The target is the pyruvate carboxyltransferase domain of homocitrate synthase from Pyrococcus horikoshii.

Target sequence: MILDSTLREGEQTPGVNYSPEQRLRIALALDEIGVDFIEVGHPAVSKDVFIGIKLIASQDLNANLLAHSRALLEDIDYVIQADVEWVGIFFCLSNACLRKRFRMSLSQALERISKAIEYAKDHGLKVRFTPEDTTRTEWENLRRAIELAKELKVDRISVADTTGGTHPLRFYTLVKKVVNFGIPVNVHCHNDLGLALANAIMGIEGGATVVDATVNGLGERAGIVDLAQIVTVLYYHYGVKKYRLDKLY

Starting minibinder sequence: GRRSRRRRRRQREERRRQLRPLANKLLAFTAEARRQGEDPREGANGRVWDRIMDEIEEEIARPVD

In silico complex, binder last:
Amino acid sequence: MILDSTLREGEQTPGVNYSPEQRLRIALALDEIGVDFIEVGHPAVSKDVFIGIKLIASQDLNANLLAHSRALLEDIDYVIQADVEWVGIFFCLSNACLRKRFRMSLSQALERISKAIEYAKDHGLKVRFTPEDTTRTEWENLRRAIELAKELKVDRISVADTTGGTHPLRFYTLVKKVVNFGIPVNVHCHNDLGLALANAIMGIEGGATVVDATVNGLGERAGIVDLAQIVTVLYYHYGVKKYRLDKLY
Amino acid sequence: GRRSRRRRRRQREERRRQLRPLANKLLAFTAEARRQGEDPREGANGRVWDRIMDEIEEEIARPVD
Repeated sequence: MILDSTLREGEQTPGVNYSPEQRLRIALALDEIGVDFIEVGHPAVSKDVFIGIKLIASQDLNANLLAHSRALLEDIDYVIQADVEWVGIFFCLSNACLRKRFRMSLSQALERISKAIEYAKDHGLKVRFTPEDTTRTEWENLRRAIELAKELKVDRISVADTTGGTHPLRFYTLVKKVVNFGIPVNVHCHNDLGLALANAIMGIEGGATVVDATVNGLGERAGIVDLAQIVTVLYYHYGVKKYRLDKLY
Repeated sequence: GRRSRRRRRRQREERRRQLRPLANKLLAFTAEARRQGEDPREGANGRVWDRIMDEIEEEIARPVD
């Protein structure tokens, strides 16, 4: 399966800011391609983003709609108000993030994550949890967070190569360890070293069932997996024929 | 609980049903402007754009039971 993040990861590209109409048109085009998920934006960011997301949610699209959210009840409220059924909750759990950015213990971070996930689930949302910067997060911290996510019945976990620097064999190993917890897995691979597609393939081989991509690989820094490329890989190497590449042009 | 989730689902579906015609109006307007080789946000088109966006914002702000 494919998640397209052109409307969220792609908007993190300097100089990219979609009007509500542009956001809606892009979502409609992505749905025609047949992507399984559309990450529609971060509705707490601005009024225009929120309006655009609500316009998308008003349509009868085939794709699952997912909105980005911090582990804050306020952000989750915006997802609920935007009428989106999936929330992607992210939090950075590396020791560096906990000590320097958040100034909290792992236990305190897990409590905040638990409250956010419980709140989202109580309001009927499906939850994807993302440990931001997964490939540089200590395994003990990841293990505890994923065990909590499993207890709380989180619907998907995302494994992120946030720096784009992870060797494909190490990425495979990490994804396989996360998949062994039994929660369905996304992979979100940045392309800073030209390894995003290789890491996506290693993610699939490790048992991930969704690859995150954007149109032309649009995203922060060097971007992420190019949608056309992953569709082509799925066709040639995995026999997946459902995606309509001709709708990109 | 369960009764609360059913109420929220019905409210969401009603909001979607009310907003969809306005979303389609915006799409139809911008498609026509582009077919004429015009920018949908400039000149006389910009005034129509602003009016449609005002309608959308008013519908979003409208209370739902």

All structures and outcomes described here are computed predictions, and none has been verified by measurement.

If R8E and W49Y are made in the starting binder, binding is likely to be comparable. On the binder's first helix, R8 rests against target H123, which the shorter glutamate hardly reaches. On the second helix, tyrosine keeps the tryptophan's contact with target E21 but loses S19. Neither lost contact appears essential, and the starting design remains the current lead.

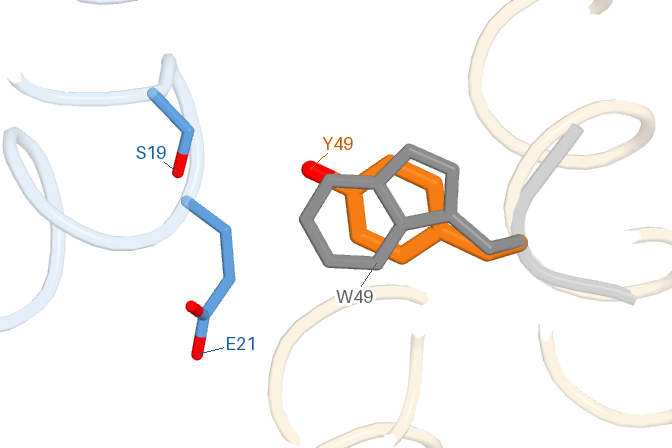
W49Y beside target S19 and E21, with the old side chain in gray, the new one in orange and target residues in blue. Each close-up shows one of several predicted models, with close polar atoms joined by dashes; some don't hold up in repeat predictions, and the text doesn't count them.

Making R8L and A31S in the binding region is predicted to favor binding. Leucine keeps the packing on target H123 with a compact, uncharged side chain. Serine adds a hydroxyl and hydrogen bonds to target R25, where alanine had no stable contact. Binder L27 also gains packing and a backbone hydrogen bond with R25, while binder A23 leaves target L55. Either change could be responsible, and both are carried into the new current lead.

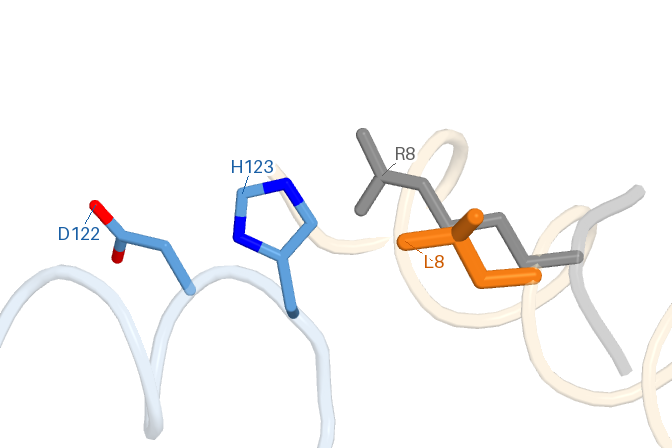
R8L beside target D122 and H123.

In the next variant, S31A and W49Y render the binder no more or less sticky in the model. Either aromatic ring at position 49 lies against target E21. Alanine gives up the hydrogen bond to target R25, and binder L27 loses its contacts there too. The lack of a clear penalty cautions against crediting serine alone for the earlier gain. The current lead keeps S31.

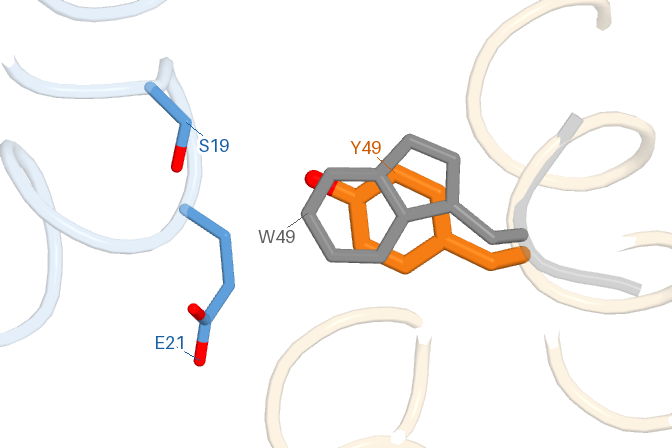
W49Y near target S19 and E21.

The changes are R9I and R41E, and the expected hold on the target is neither tighter nor looser. I9 only brushes target G124, and loop position 41 grazes target S19 with either charge. Binder R12 trades its salt bridge with target E85 for hydrogen bonds to the backbone of V84 and G124. Both changed positions seem peripheral, and neither change is kept.

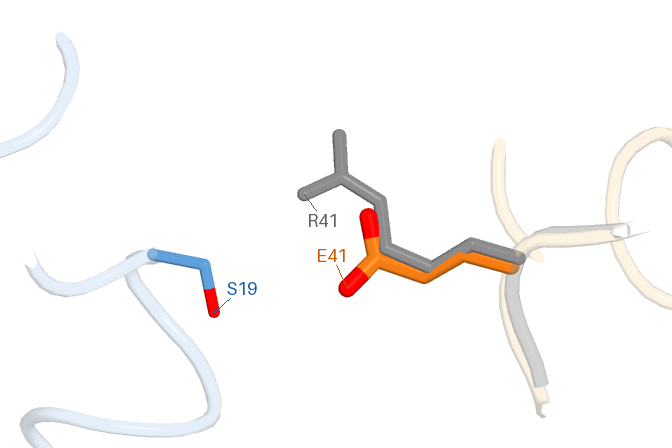
R41E beside target S19.

The thing to know about L8R, S31E and R47E is that together they weaken the predicted interaction. R8 still packs on target H123 and adds hydrogen bonds to the backbone of D122 and H123. E31 replaces serine's hydrogen bond to target R25 with a salt bridge, and position 47 stays out of contact. Binder R16 shifts toward target Q59 and D60, losing its packing on A57 and its bond to the D83 backbone. That shift may matter, but the contacts offer no clear explanation. Extra polar bonds need not help, since the groups forming them must first shed water.

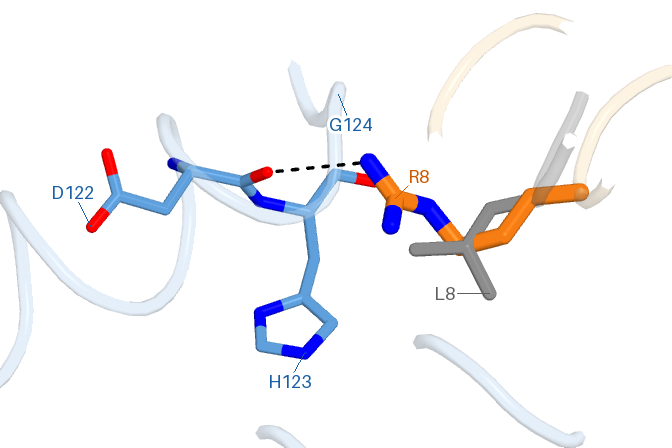
L8R with target D122, H123 and G124.

If R16G, R34K and I56F are made, binding is likely to be far poorer. The binder can no longer be placed reliably, so only the old contacts can guide us. R16 packs on target A57, S58 and D83, bonds to the backbone of A57 and D83, and pairs with E85. Glycine removes that side chain and tends to destabilize helices, making it a natural suspect. However, lysine could disturb R34's salt bridge with target E21, and phenylalanine could crowd target L55, where I56 sits.

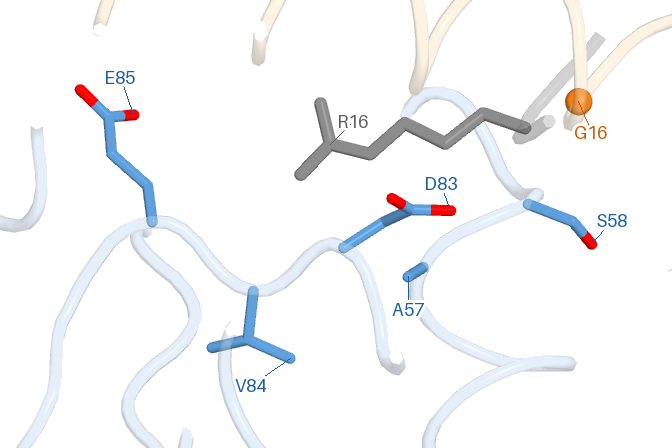
R16G with target A57, S58, D83, V84 and E85.

Introducing R2P, R7Q and W49Y slightly favors predicted binding. Positions 2 and 7 have no lasting target contact before or after, and tyrosine preserves the packing on target E21. Target E85 loses both a salt bridge with binder R12 and an unfavorable approach by binder E13. Removing two arginines may ease repulsion within the binder's very positive amino end, but the contacts do not settle the cause. All three changes enter the current lead.

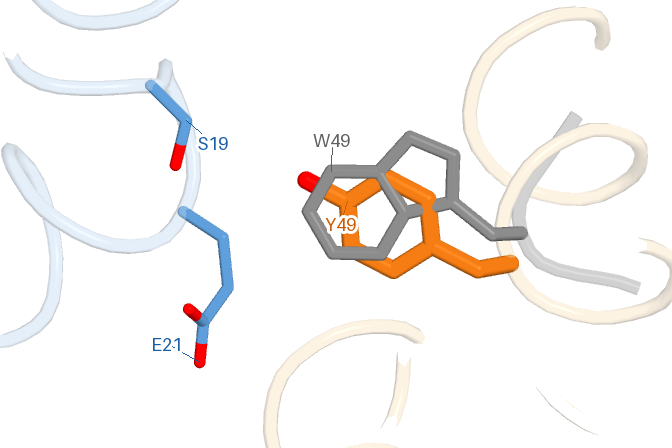
W49Y alongside target S19 and E21.

R5P and E14I leave the binder about as sticky as the current lead in the model. R5 forms a salt bridge with target D122 and a hydrogen bond to the K121 backbone, whereas proline simply rests on D122. Position 14 stays off the interface. New contacts from binder R9 and R12 around target V84 and G124 may compensate, or R5's bonds may be worth little. The variant is not kept.

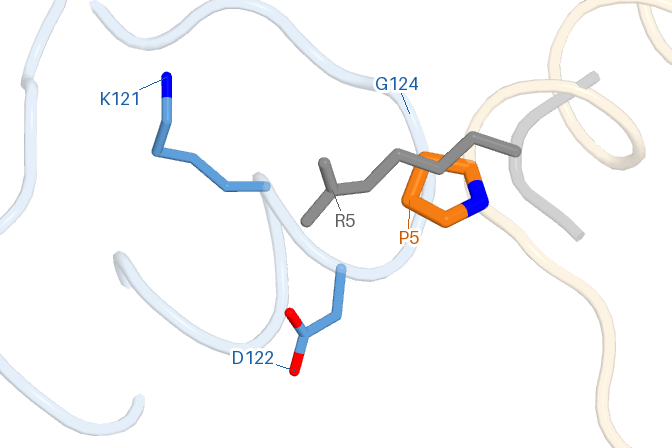
R5P with target K121, D122 and G124.

The changes are S31A, A44E and M53L, and the predicted hold is far looser. Alanine again loses the bond to target R25, while position 44 touches nothing steadily. M53 packs against target P20, and the shorter, branched leucine loses that contact. Because S31A was tolerated earlier, methionine's flexible reach is a plausible explanation, although this variant does not isolate it.

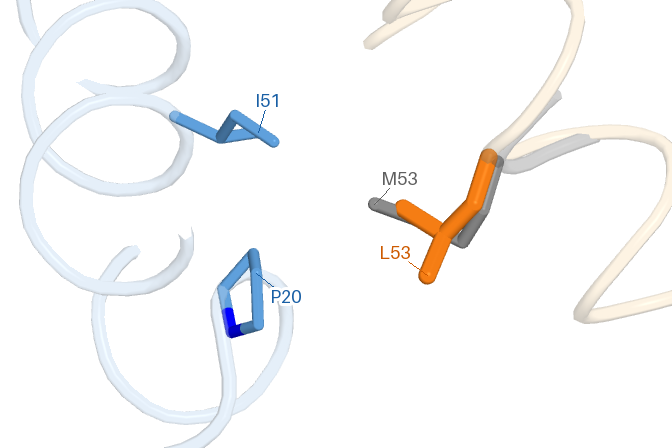
M53L with target P20 and I51.

The thing to know about R20A, L27R and S31R is that they greatly weaken the modelled interaction. A20 still touches target S58 but loses the hydrogen bond to its backbone. R27 puts a charge against the hydrophobic target residues L24 and L28 and loses leucine's contacts with R25. R31 loses serine's bond to R25 as well. Two new arginines near a target arginine probably repel it. Farther away, binder R15 loses its salt bridge with target D83, and binder L8 leaves target H123.

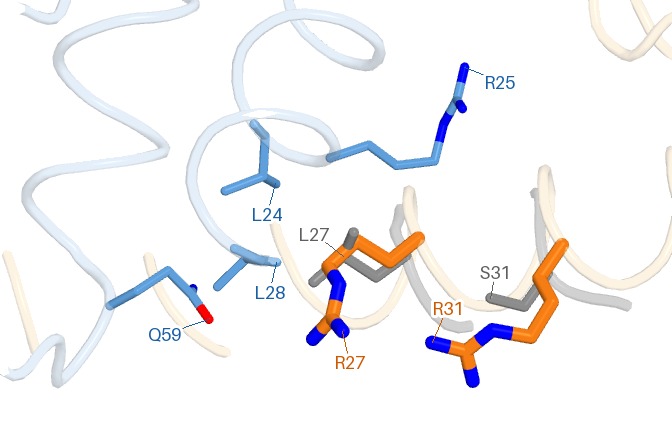
L27R and S31R with target L24, R25, L28 and Q59.

If R5P and E58A are made, binding is likely to be comparable. Proline gives up R5's bonds to target K121 and D122, this time with nothing gained elsewhere, and position 58 has no stable contact in either form. This suggests that those bonds are dispensable. The current lead stands.

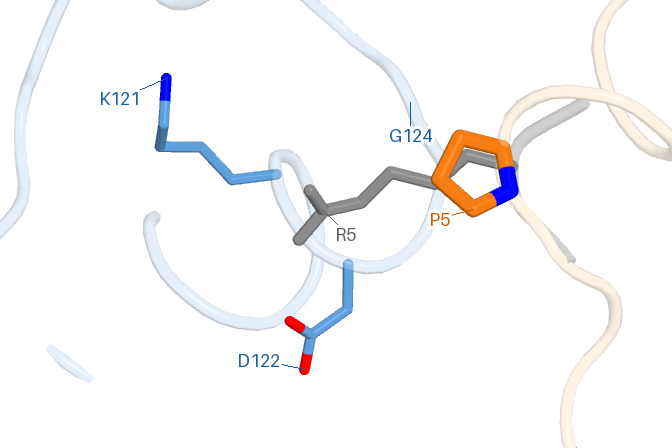
R5P near target K121, D122 and G124.

Together, G1S, Q7R and L8R are predicted to disfavor binding slightly. Positions 1 and 7 remain out of steady contact. R8 keeps the packing on target H123 and bonds to the D122 backbone, but binder R16 loses its hydrogen bond to the target D83 backbone. The same loss accompanied the earlier L8R variant and may contribute, though no single change can be blamed.

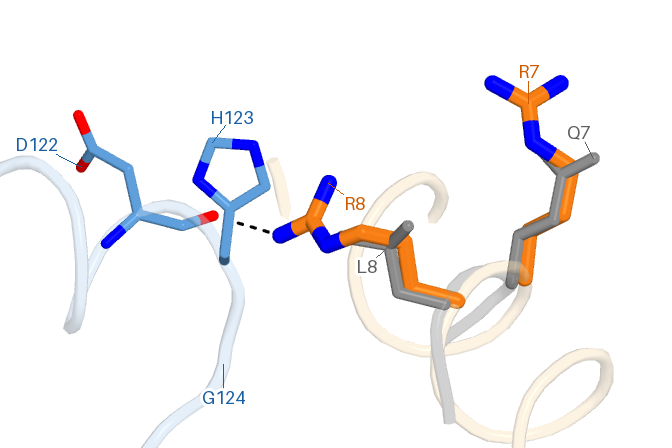
L8R and Q7R with target D122, H123 and G124.

In this variant, R5P and Q18R are expected to make the binder slightly stickier. Proline again drops the bonds to target K121 and D122, and neither residue at position 18 holds a target contact, so the contacts do not explain the gain. Proline is often tolerated near the start of a helix, where its missing amide hydrogen matters little. The earlier neutral R5P variants hint that Q18R contributes, but they carried other changes too. Both changes join the current lead.

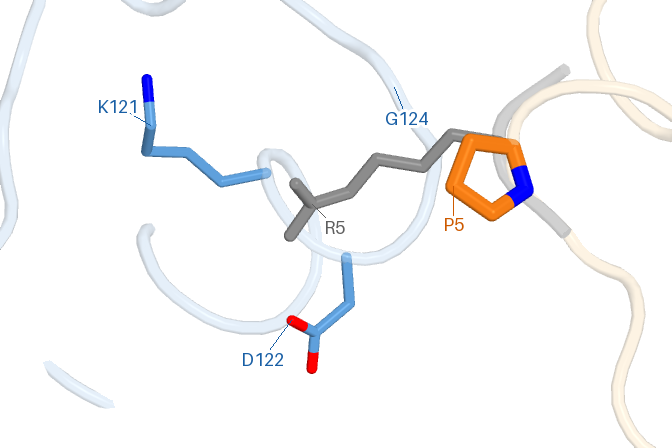
R5P alongside target K121, D122 and G124.

The changes are R16N and E57D, and the computed hold is looser. Asparagine retains arginine's contacts with target A57 and S58 but loses those with D83 and E85. Aspartate at binder position 57 keeps the salt bridge to target K47 but, being one methylene shorter, no longer packs on I51. Both losses suggest that reach matters, and at position 16 the charge facing an acidic patch disappears too.

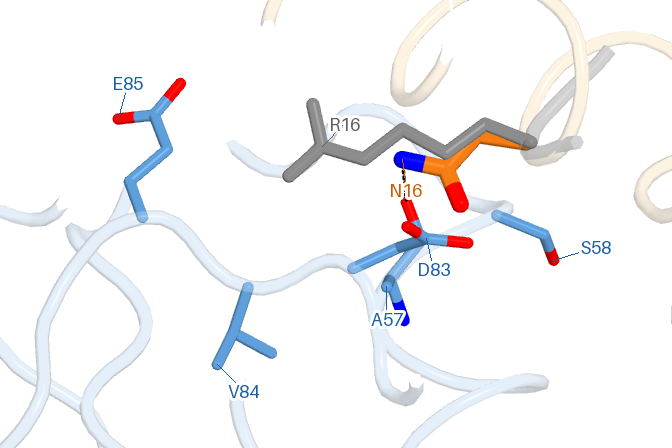
R16N with target A57, S58, D83, V84 and E85.

The thing to know about R20P, S31R and I60L is that they sharply weaken the predicted interaction, leaving no trustworthy bound structure. In the current lead, R20 bonds to the target S58 backbone, S31 bonds to target R25, and I60 lies against target I51 and K54. A proline in mid-helix probably distorts the binding face, arginine may again repel R25, and leucine's different branching may fit less well. Their shares cannot be separated.

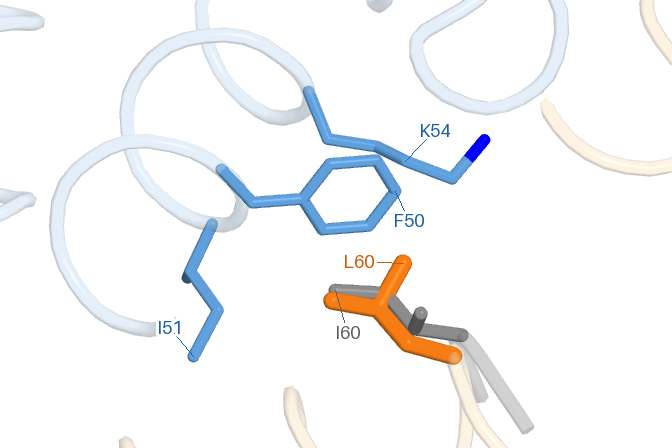
I60L with target F50, I51 and K54.

If L8R and A44E are made, binding is likely to be comparable, and the current lead stays. Arginine packs on target H123 as leucine does and adds a bond to the D122 backbone, while position 44 remains out of contact. Arginine at position 8 is therefore not always costly. The tolerance of A44E also strengthens the suspicion that M53L drove the large loss when they appeared together.

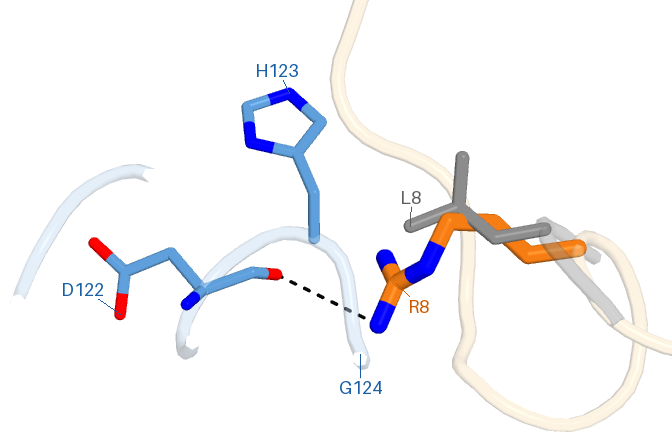
L8R near target D122, H123 and G124.

R3P and L8Y have a neutral influence on predicted binding. Loop position 3 makes no stable contact either way. Tyrosine preserves the packing on target H123 and adds a hydrogen bond to it, while binder P5, R9 and R12 gain contacts with target D122, G124 and V84, respectively. Once more, added contacts at this edge bring no clear benefit, and the changes are not kept.

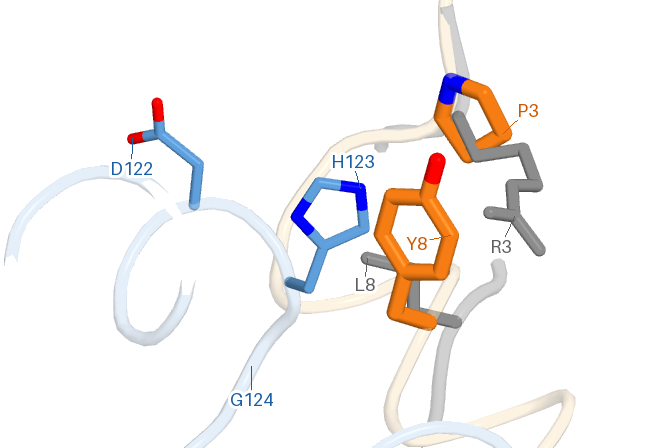
L8Y and R3P with target D122, H123 and G124.

The best design overall is the variant that introduced R5P with Q18R. It carries R2P, R5P, R7Q, R8L, Q18R, A31S and W49Y, and is predicted to bind far better than the start, with a confidently modelled interface.

Final sequence: GPRSPRQLRRQREERRRRLRPLANKLLAFTSEARRQGEDPREGANGRVYDRIMDEIEEEIARPVD

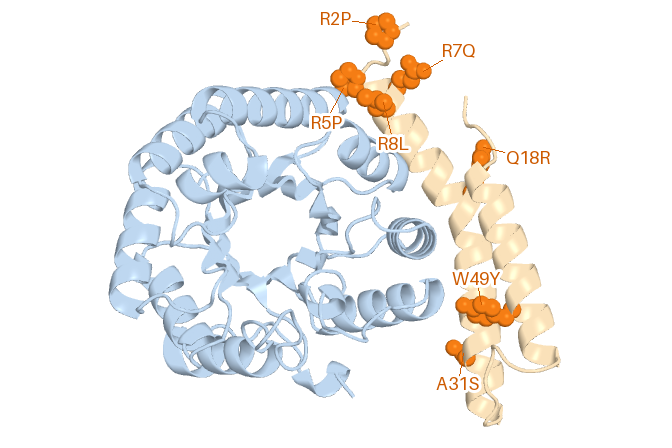
The final complex, with the target in pale blue, the binder in pale orange and side chains that differ from the start as orange spheres.

For this target, the predictions favor two helices presenting a hydrophobic center. Binder L19, I56 and I60 cover the target's I51, K54 and L55 patch, binder L27 meets target L24, R25 and L28, and a long, flexible M53 reaches target P20. Polar contacts surround that center. A long, positive side chain at binder position 16 spans from target A57 to D83 and E85, while binder R15, R20 and N24 engage target D83, S58 and Q59, respectively. Small hydroxyl residues at binder positions 30 and 31 meet target R25, and binder R34 and E57 pair with target E21 and K47. Some of these positions were never varied, and the rest changed only in combination, so their individual roles are inferred.

The predictions allow either tryptophan or tyrosine at binder position 49, accept leucine or tyrosine at position 8, and tolerate fewer arginines near the amino end. They argue against shortening the side chains at positions 16, 53 and 57, placing positive charges at 27 and 31 beside target R25, and putting glycine or proline in the middle of the first helix.